# Shaping a minibinder against a DUF2190 protein

The target is a DUF2190 domain-containing protein from Betaproteobacteria. Its binding site is a largely hydrophobic patch of β-strands, bordered by loops that offer charged side chains and exposed backbone. Every structure and binding effect described here is computed rather than measured.

Target sequence: MANTLLNKNYTAGGAINPYRIVKPGSNDGEVVQAAAATDSLMGVCESVGPASGERCDIVKSGIADLEFAGVVTRGGPVTSDADGKGVAAAPAAGANVRIIGFAEVTTAPGDIAPVLIAPGTMQG

Starting binder, a helical protein of 70 residues: SEAARMAELERVSREIQALIREIKQRFPKDKDLVGLANGVGAMISKGPSVENLQSFRNIKAALEALIAAR

Modelled complex:
Amino acid sequence: MANTLLNKNYTAGGAINPYRIVKPGSNDGEVVQAAAATDSLMGVCESVGPASGERCDIVKSGIADLEFAGVVTRGGPVTSDADGKGVAAAPAAGANVRIIGFAEVTTAPGDIAPVLIAPGTMQG
Amino acid sequence: SEAARMAELERVSREIQALIREIKQRFPKDKDLVGLANGVGAMISKGPSVENLQSFRNIKAALEALIAAR
């Protein structure tokens, strides 16, 4: 699958679909599916999606497979849509969005494709 | 201080650019890896701000790990 350098086990603070970006949940050690480009994007849940309260492994560094909802050009920065899917990070001038990392290949909507995990903030 | 943070940001930016050059020198035929290096380069070229320091550190670590895994 993807080349991962760090996986960490978390508790799902709600149901997480497979191949989605995650953010911190309400409690320590919890993650939930990301829902916006402004969320603190911390990793990707690659496996069969956990139900609320189940344990899940999150890819926090290296390459993860992520479901995309839009086109991202190879090398382009990736952020989250409302469903925790990858879309191109394109903040308006002066605005900030969070990124999960960079697409390794050019993507199309519905693709599961590799992303280099490098969480951060991008300003337009 | 803000000056110290900006100097560190510039240092990390130079280190990232050196990693980009290393990728292109060592793996010029790996289109995915070169594509990643180009995309990172385009992003960091927008210039430094104090808000970007941790992002640049994460990018540096990600590129270092990717090179080491080769």

From helix 2, the binder's Leu36, Val40 and Met43 gather around target Phe102, while its Asp32 forms a salt bridge with target Arg74. Helix 3 covers target Leu116 and runs beside the stretch leading to Thr121. Each design is compared with the template, meaning the best design so far.

## Design 1: N58Q

Binder Asn58, on helix 3, hydrogen-bonds to the backbone of target Pro119. Introducing N58Q is predicted to leave binding about the same, so the template stays. The longer amide reaches the backbone of target Lys60 and Ile117 and rests against Ala118, apparently an even trade.

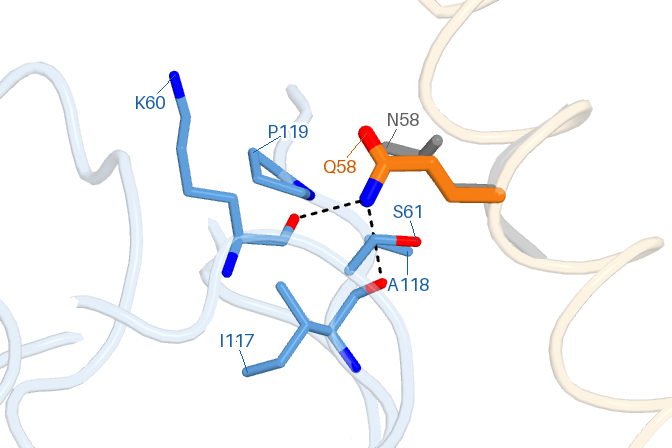
N58Q near target Lys60, Ile117 and Pro119, with the old binder overlaid on the new pose, the old side chain gray, the new orange and target residues blue. These views use one predicted model apiece and draw its polar contacts as dashes; the text goes by what most predictions agree on, which may be fewer bonds.

## Design 2: V40L

Binder Val40, on helix 2, sits against target Phe102. V40L is expected to weaken the complex greatly. No reliable docking arrangement emerges, so there are no new contacts to inspect, but leucine may be too long for the space over the ring.

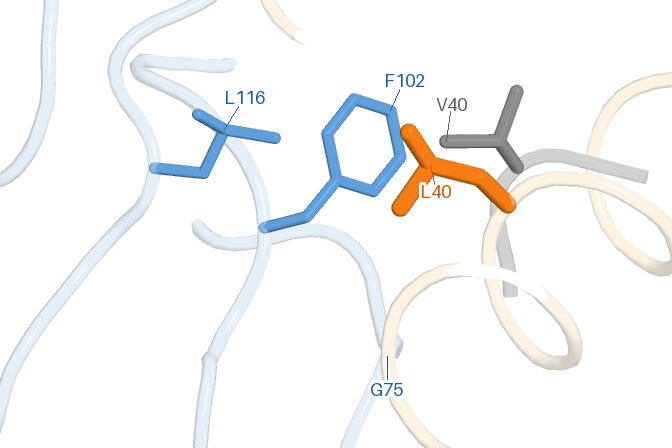
V40L beside target Gly75, Phe102 and Leu116.

## Design 3: S55H

On helix 3, binder Ser55 touches target Gly120 and hydrogen-bonds to the Thr121 backbone. For S55H, predicted binding is down. Histidine keeps those partners and adds target Ile99, Pro119 and the Ala118 backbone. The contacts do not explain the loss, though fitting a polar ring here may carry a cost.

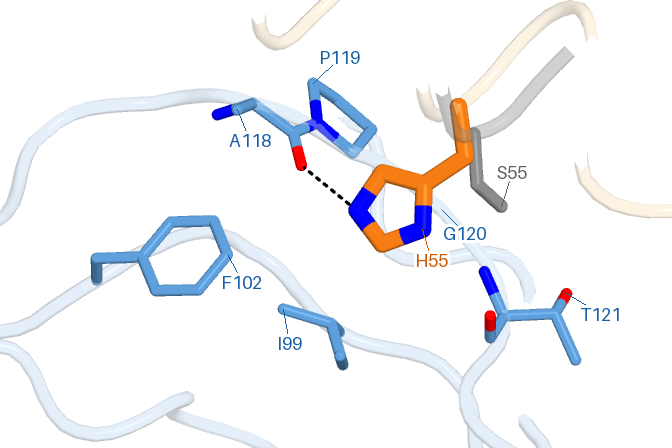
S55H among target Ile99, Phe102 and Ala118 through Thr121.

## Design 4: G35S

Binder Gly35, on helix 2, only grazes target Arg74 and Gly75. G35S sharply weakens modelled binding, and the binder's placement becomes uncertain. The helix probably passes too close to this target loop to accommodate even a small side chain.

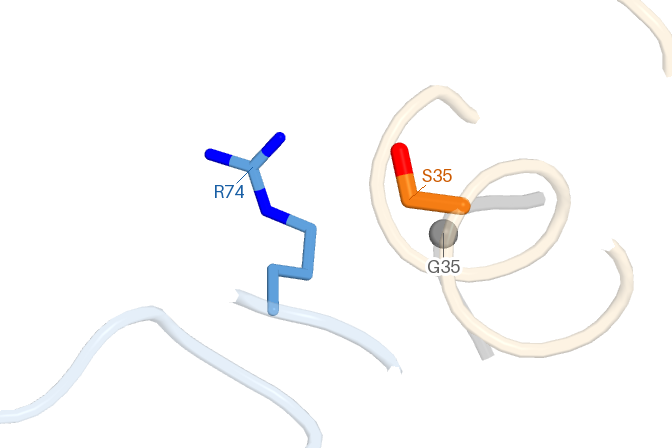
G35S next to target Arg74.

## Design 5: Q17K and K46G

Binder Gln17, on helix 1, has no lasting target contact, while Lys46, in a loop, brushes target Gln123 and Gly124. Together, Q17K and K46G make a stronger predicted binder, which becomes the template.

Neither new residue holds the target, but binder Asn52 now bonds to the backbone of target Thr121, and binder Ser55 engages Ala118 in place of Gly120. Binder Asp32 also loses its close approach to the like-charged target Glu104. A more flexible loop might let the helices settle better, although neither mutation can be credited alone.

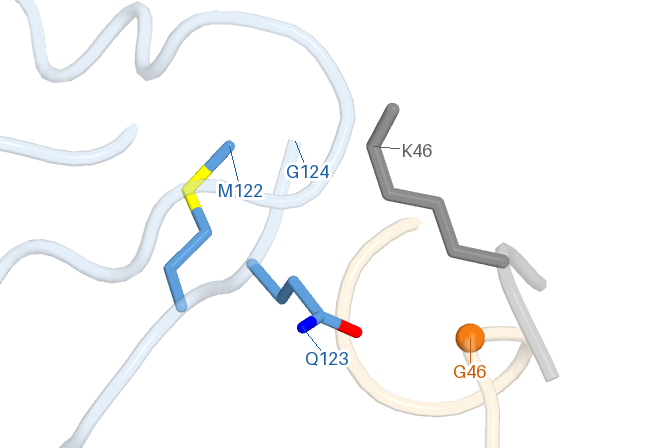
K46G near target Met122, Gln123 and Gly124.

## Design 6: L36F and G39Q

On helix 2, binder Leu36 nestles against target Phe102, Glu104 and Leu116, and binder Gly39 skims Gly75 and Phe102. With L36F and G39Q, the predicted hold loosens drastically, leaving no well-defined complex. Both mutations add bulk to a closely fitted face, so either could prop it off the target.

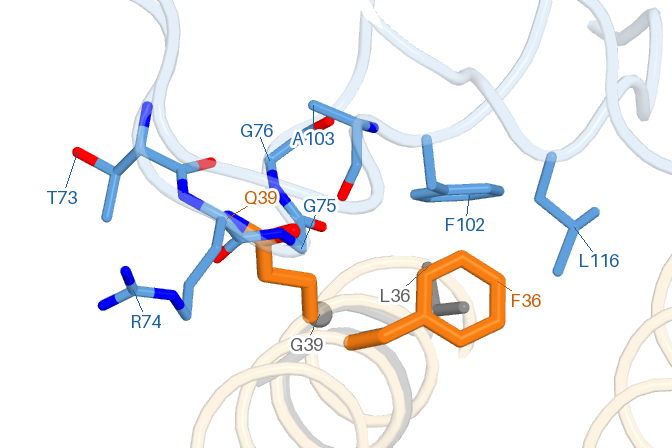
L36F and G39Q overlaid on the earlier pose, near target Arg74, Gly75, Phe102 and Leu116.

## Design 7: G39Q and E51Y

Binder Gly39 lies lightly against target Gly75 and Phe102, and the binder's loop residue Glu51 leans on Thr121. Introducing G39Q with E51Y is predicted to lower binding severely, with no dependable placement. Glutamine at 39 is common to this design and the previous one, which makes it a suspect without clearing its partners.

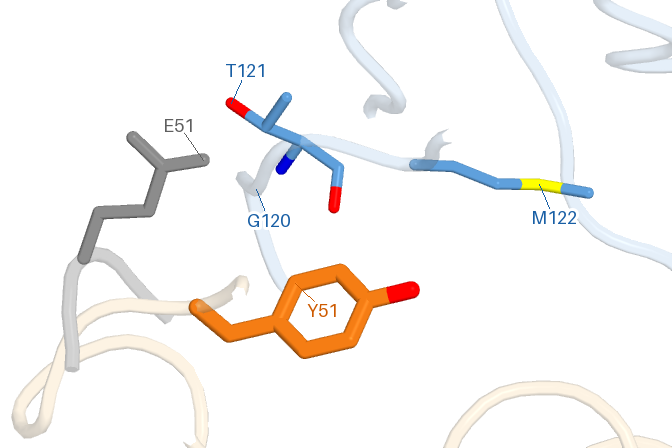
E51Y overlaid on the earlier pose, beside target Gly120, Thr121 and Met122.

## Design 8: D32A and N58Q

Binder Asp32 pairs with target Arg74. In this template, binder Asn58 bonds to the backbone of target Lys60 and Ile117 and touches Ala118. D32A with N58Q is expected to weaken the complex greatly, and its geometry is unresolved. Since N58Q is neutral in the starting binder, removing the salt bridge is the likelier cause, though D32A is not tested alone.

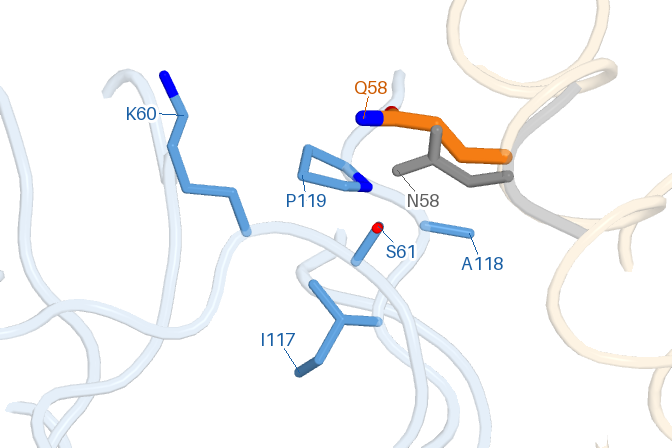
N58Q overlaid on the earlier pose, near target Lys60, Ile117 and Ala118.

## Design 9: E51H

Binder Glu51 rests on target Thr121. For E51H, computed binding is far down. Histidine finds no stable partner and the binder shifts: its Ser55 trades target Ala118 for the Thr121 backbone, its Leu36 leaves Glu104, and its Lys31 backbone bonds to Arg74. Glutamate may therefore help set the register of the whole interface.

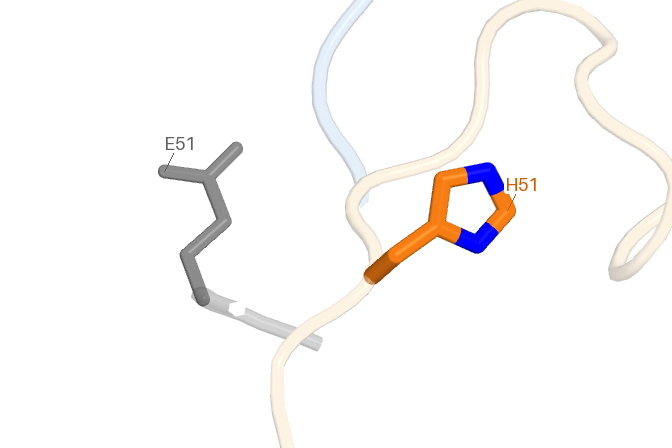
E51H with the old binder overlaid on the new pose and no target residue close enough to draw.

## Design 10: M43N and S55M

Binder Met43 contacts target Phe102 and Met122, while binder Ser55 bonds to the Ala118 and Pro119 backbone. M43N with S55M weakens predicted binding. Asn43 meets target Pro77 and Phe102, and Met55 spreads over Ile99 and Ala118 through Gly120 without serine's hydrogen bonds. Losing those bonds, or placing an amide on a greasy surface, could account for the decline.

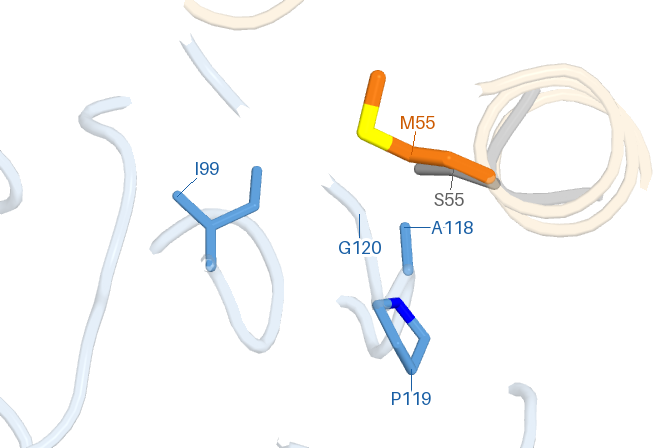
S55M beside target Ile99, Ala118, Pro119 and Gly120.

## Design 11: G47E

Binder Gly47 lies in a loop, with no persistent target contact. G47E yields a stronger predicted binder and is carried into the template. Glutamate makes no lasting contact either, so the interface offers no explanation. An effect on loop conformation or overall charge is possible.

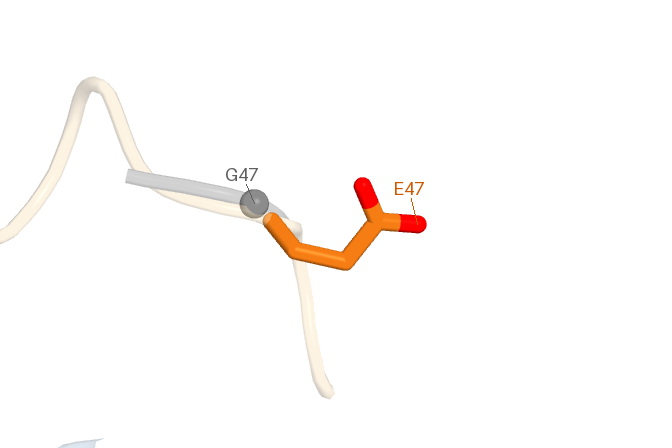
G47E, with no target residue near enough to be shown.

## Design 12: S55Y and A61K

Binder Ser55 bonds to the backbone of target Ala118 and Pro119, and Ala61, farther along helix 3, just reaches target Leu5. With S55Y and A61K, the modelled hold loosens sharply and no convincing arrangement is found. Crowding by tyrosine would fit the histidine result, but the lysine may contribute too.

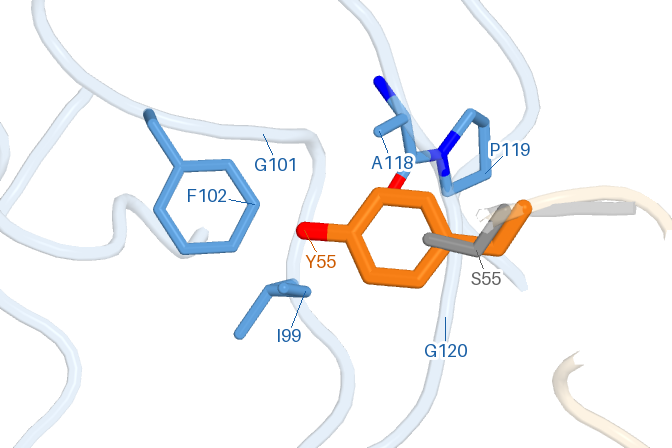
S55Y overlaid on the earlier pose, near target Ile99, Phe102, Ala118 and Pro119.

## Design 13: K31E

Binder Lys31, on helix 2, lies against target Arg74 despite their like charges. Introducing K31E is predicted to lower binding greatly. Glutamate scarcely reaches the arginine and forms no salt bridge. Meanwhile, binder Asp32 approaches target Glu104, and binder Glu51 and Ser55 lose their hydrogen bonds to Thr121 and Ala118, respectively. Another acid may be unwelcome in a neighborhood that already holds Asp32 and target Glu104.

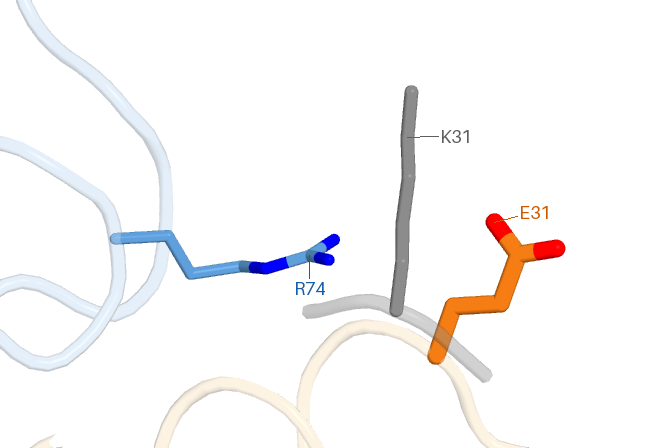
K31E next to target Arg74.

## Design 14: G35E

Binder Gly35 makes only glancing contact with target Arg74 and Gly75. G35E is expected to weaken the complex severely, and the binder has no trustworthy orientation. As serine also fares badly, lack of room probably outweighs any attraction to the arginine.

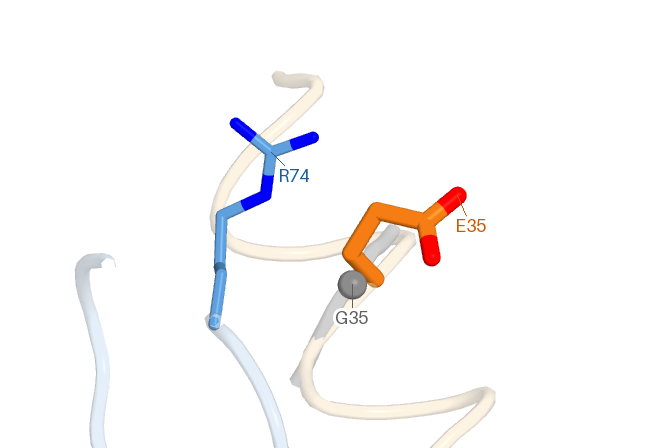
G35E next to target Arg74.

## Design 15: M43F

In the current template, binder Met43 rests on target Phe102. For M43F, predicted binding is up, and this design becomes the template. Phenylalanine keeps that contact and adds target Ile99. Its broad, rigid ring plausibly covers the hydrophobic patch better than flexible methionine does.

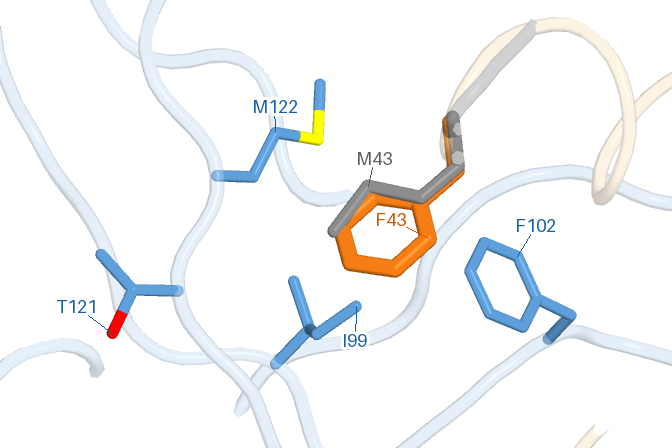
M43F among target Ile99, Phe102, Thr121 and Met122.

## Design 16: S55F

Binder Ser55 tucks against target Ala118, bonding to its backbone and that of Pro119. S55F greatly weakens computed binding. The ring touches target Ile99, Phe102 and Pro119 through Thr121, but serine's bonds are gone, binder Phe43 loses Ile99, and binder Glu51 loses Thr121. The added bulk seems to win contacts at its neighbors' expense.

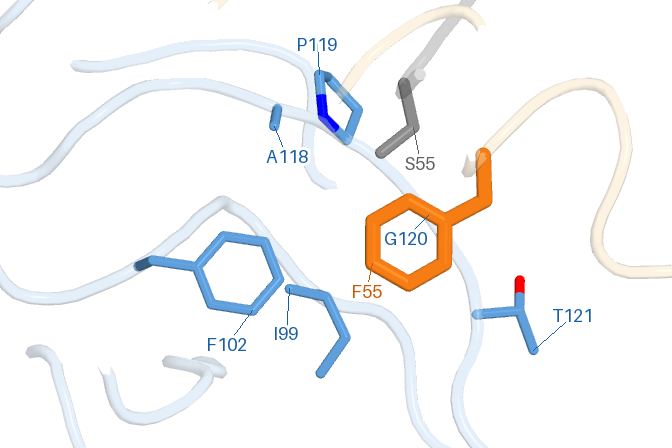
S55F among target Ile99, Phe102 and Ala118 through Thr121.

## Design 17: D32K and N58H

Binder Asp32 pairs with target Arg74 and touches Val105, while binder Asn58 bonds to the Lys60 and Ile117 backbone. D32K with N58H leaves a much weaker predicted binder. Lys32 lies against target Glu104 and Val105 with no salt bridge, and His58 bonds to the Pro119 backbone instead. The lost charge pair is again a plausible cause, but it cannot be separated from the change at 58.

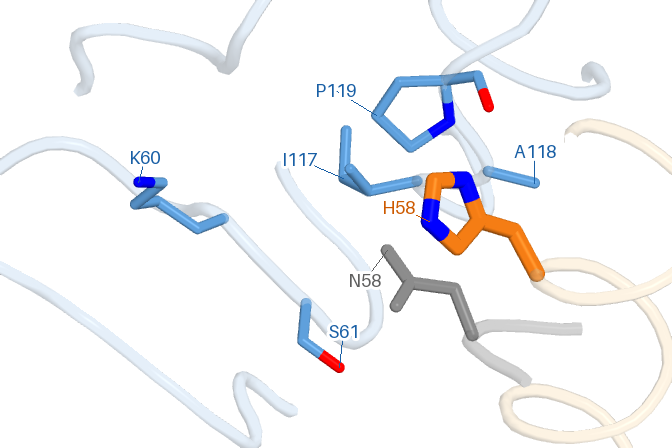
N58H near target Lys60, Ile117, Ala118 and Pro119.

## Design 18: I59V

Binder Ile59, on helix 3, presses on target Phe102 and Ala118. With I59V, the predicted hold is essentially unchanged, and the template keeps isoleucine. Valine only brushes those residues and target Leu116, suggesting that close packing here contributes little.

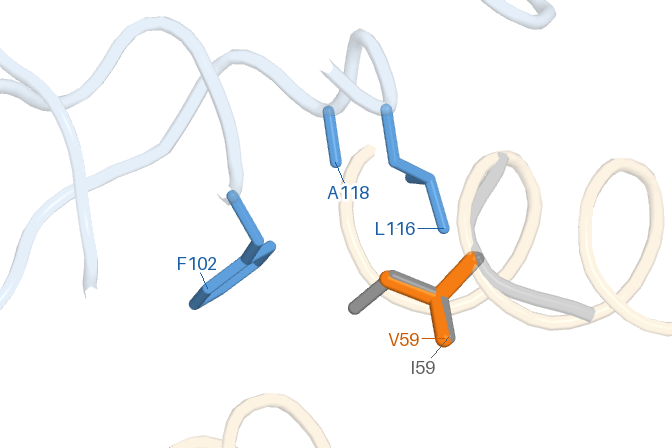
I59V beside target Phe102, Leu116 and Ala118.

## Design 19: F43E

Binder Phe43 covers target Ile99 and Phe102. Introducing F43E is predicted to lower binding drastically, and no credible bound structure results. Glutamate probably both gives up the ring's packing and pays to shed water against a nonpolar surface.

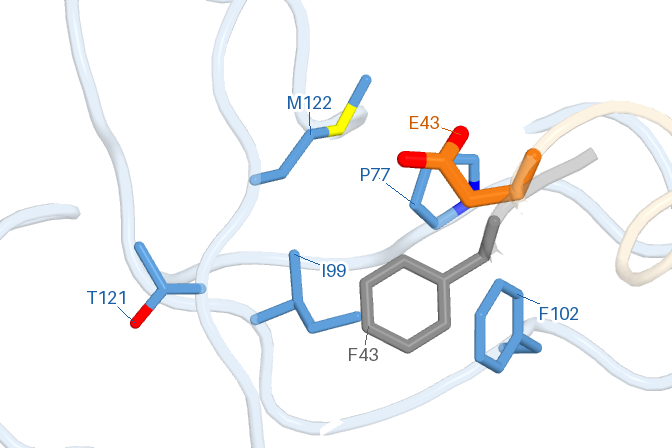
F43E near target Pro77, Ile99, Phe102 and Met122.

## The resulting binder

The best overall is design 15, which carries Q17K, M43F, K46G and G47E. It is predicted to bind far better than the starting binder, and its interface is modelled with confidence.

Final sequence: SEAARMAELERVSREIKALIREIKQRFPKDKDLVGLANGVGAFISGEPSVENLQSFRNIKAALEALIAAR

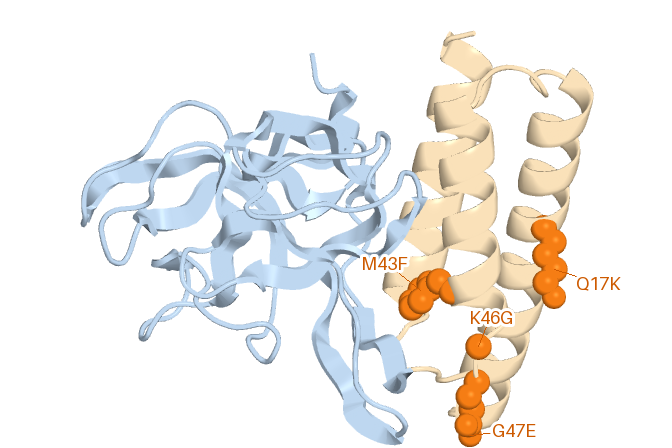
The final complex, with the target pale blue, the binder pale orange and side chains that differ from the start as orange spheres.

## What this target wants

The predictions favor a hydrophobic center around target Phe102, built from binder Leu36, Val40 and Phe43, with isoleucine or valine at 59. Binder Ala62, Ala65 and Leu66 extend this surface over target Leu116, Leu5 and Ile63, though alternatives there are untested.

At the rim, they favor binder Asp32 opposite target Arg74 and binder Glu51 against Thr121. Compact polar side chains at binder positions 52, 55 and 58 hydrogen-bond to exposed target backbone, and glutamine is also tolerated at 58 in the starting binder. The loop glycine at 46 and glutamate at 47, along with Lys17, accompany better predicted binding without gripping the target themselves.

On the binder, the predictions argue against replacing Gly35, lengthening Val40 to leucine, putting bulk at 55, placing histidine at 51, or introducing an acid at 31 or 43. Enlarging 36 or 39 looks risky too, although that evidence comes only from paired mutations. Extra bulk is favored at 43, where it can cover a hydrophobic patch, while positions 35 and 55 are best kept small.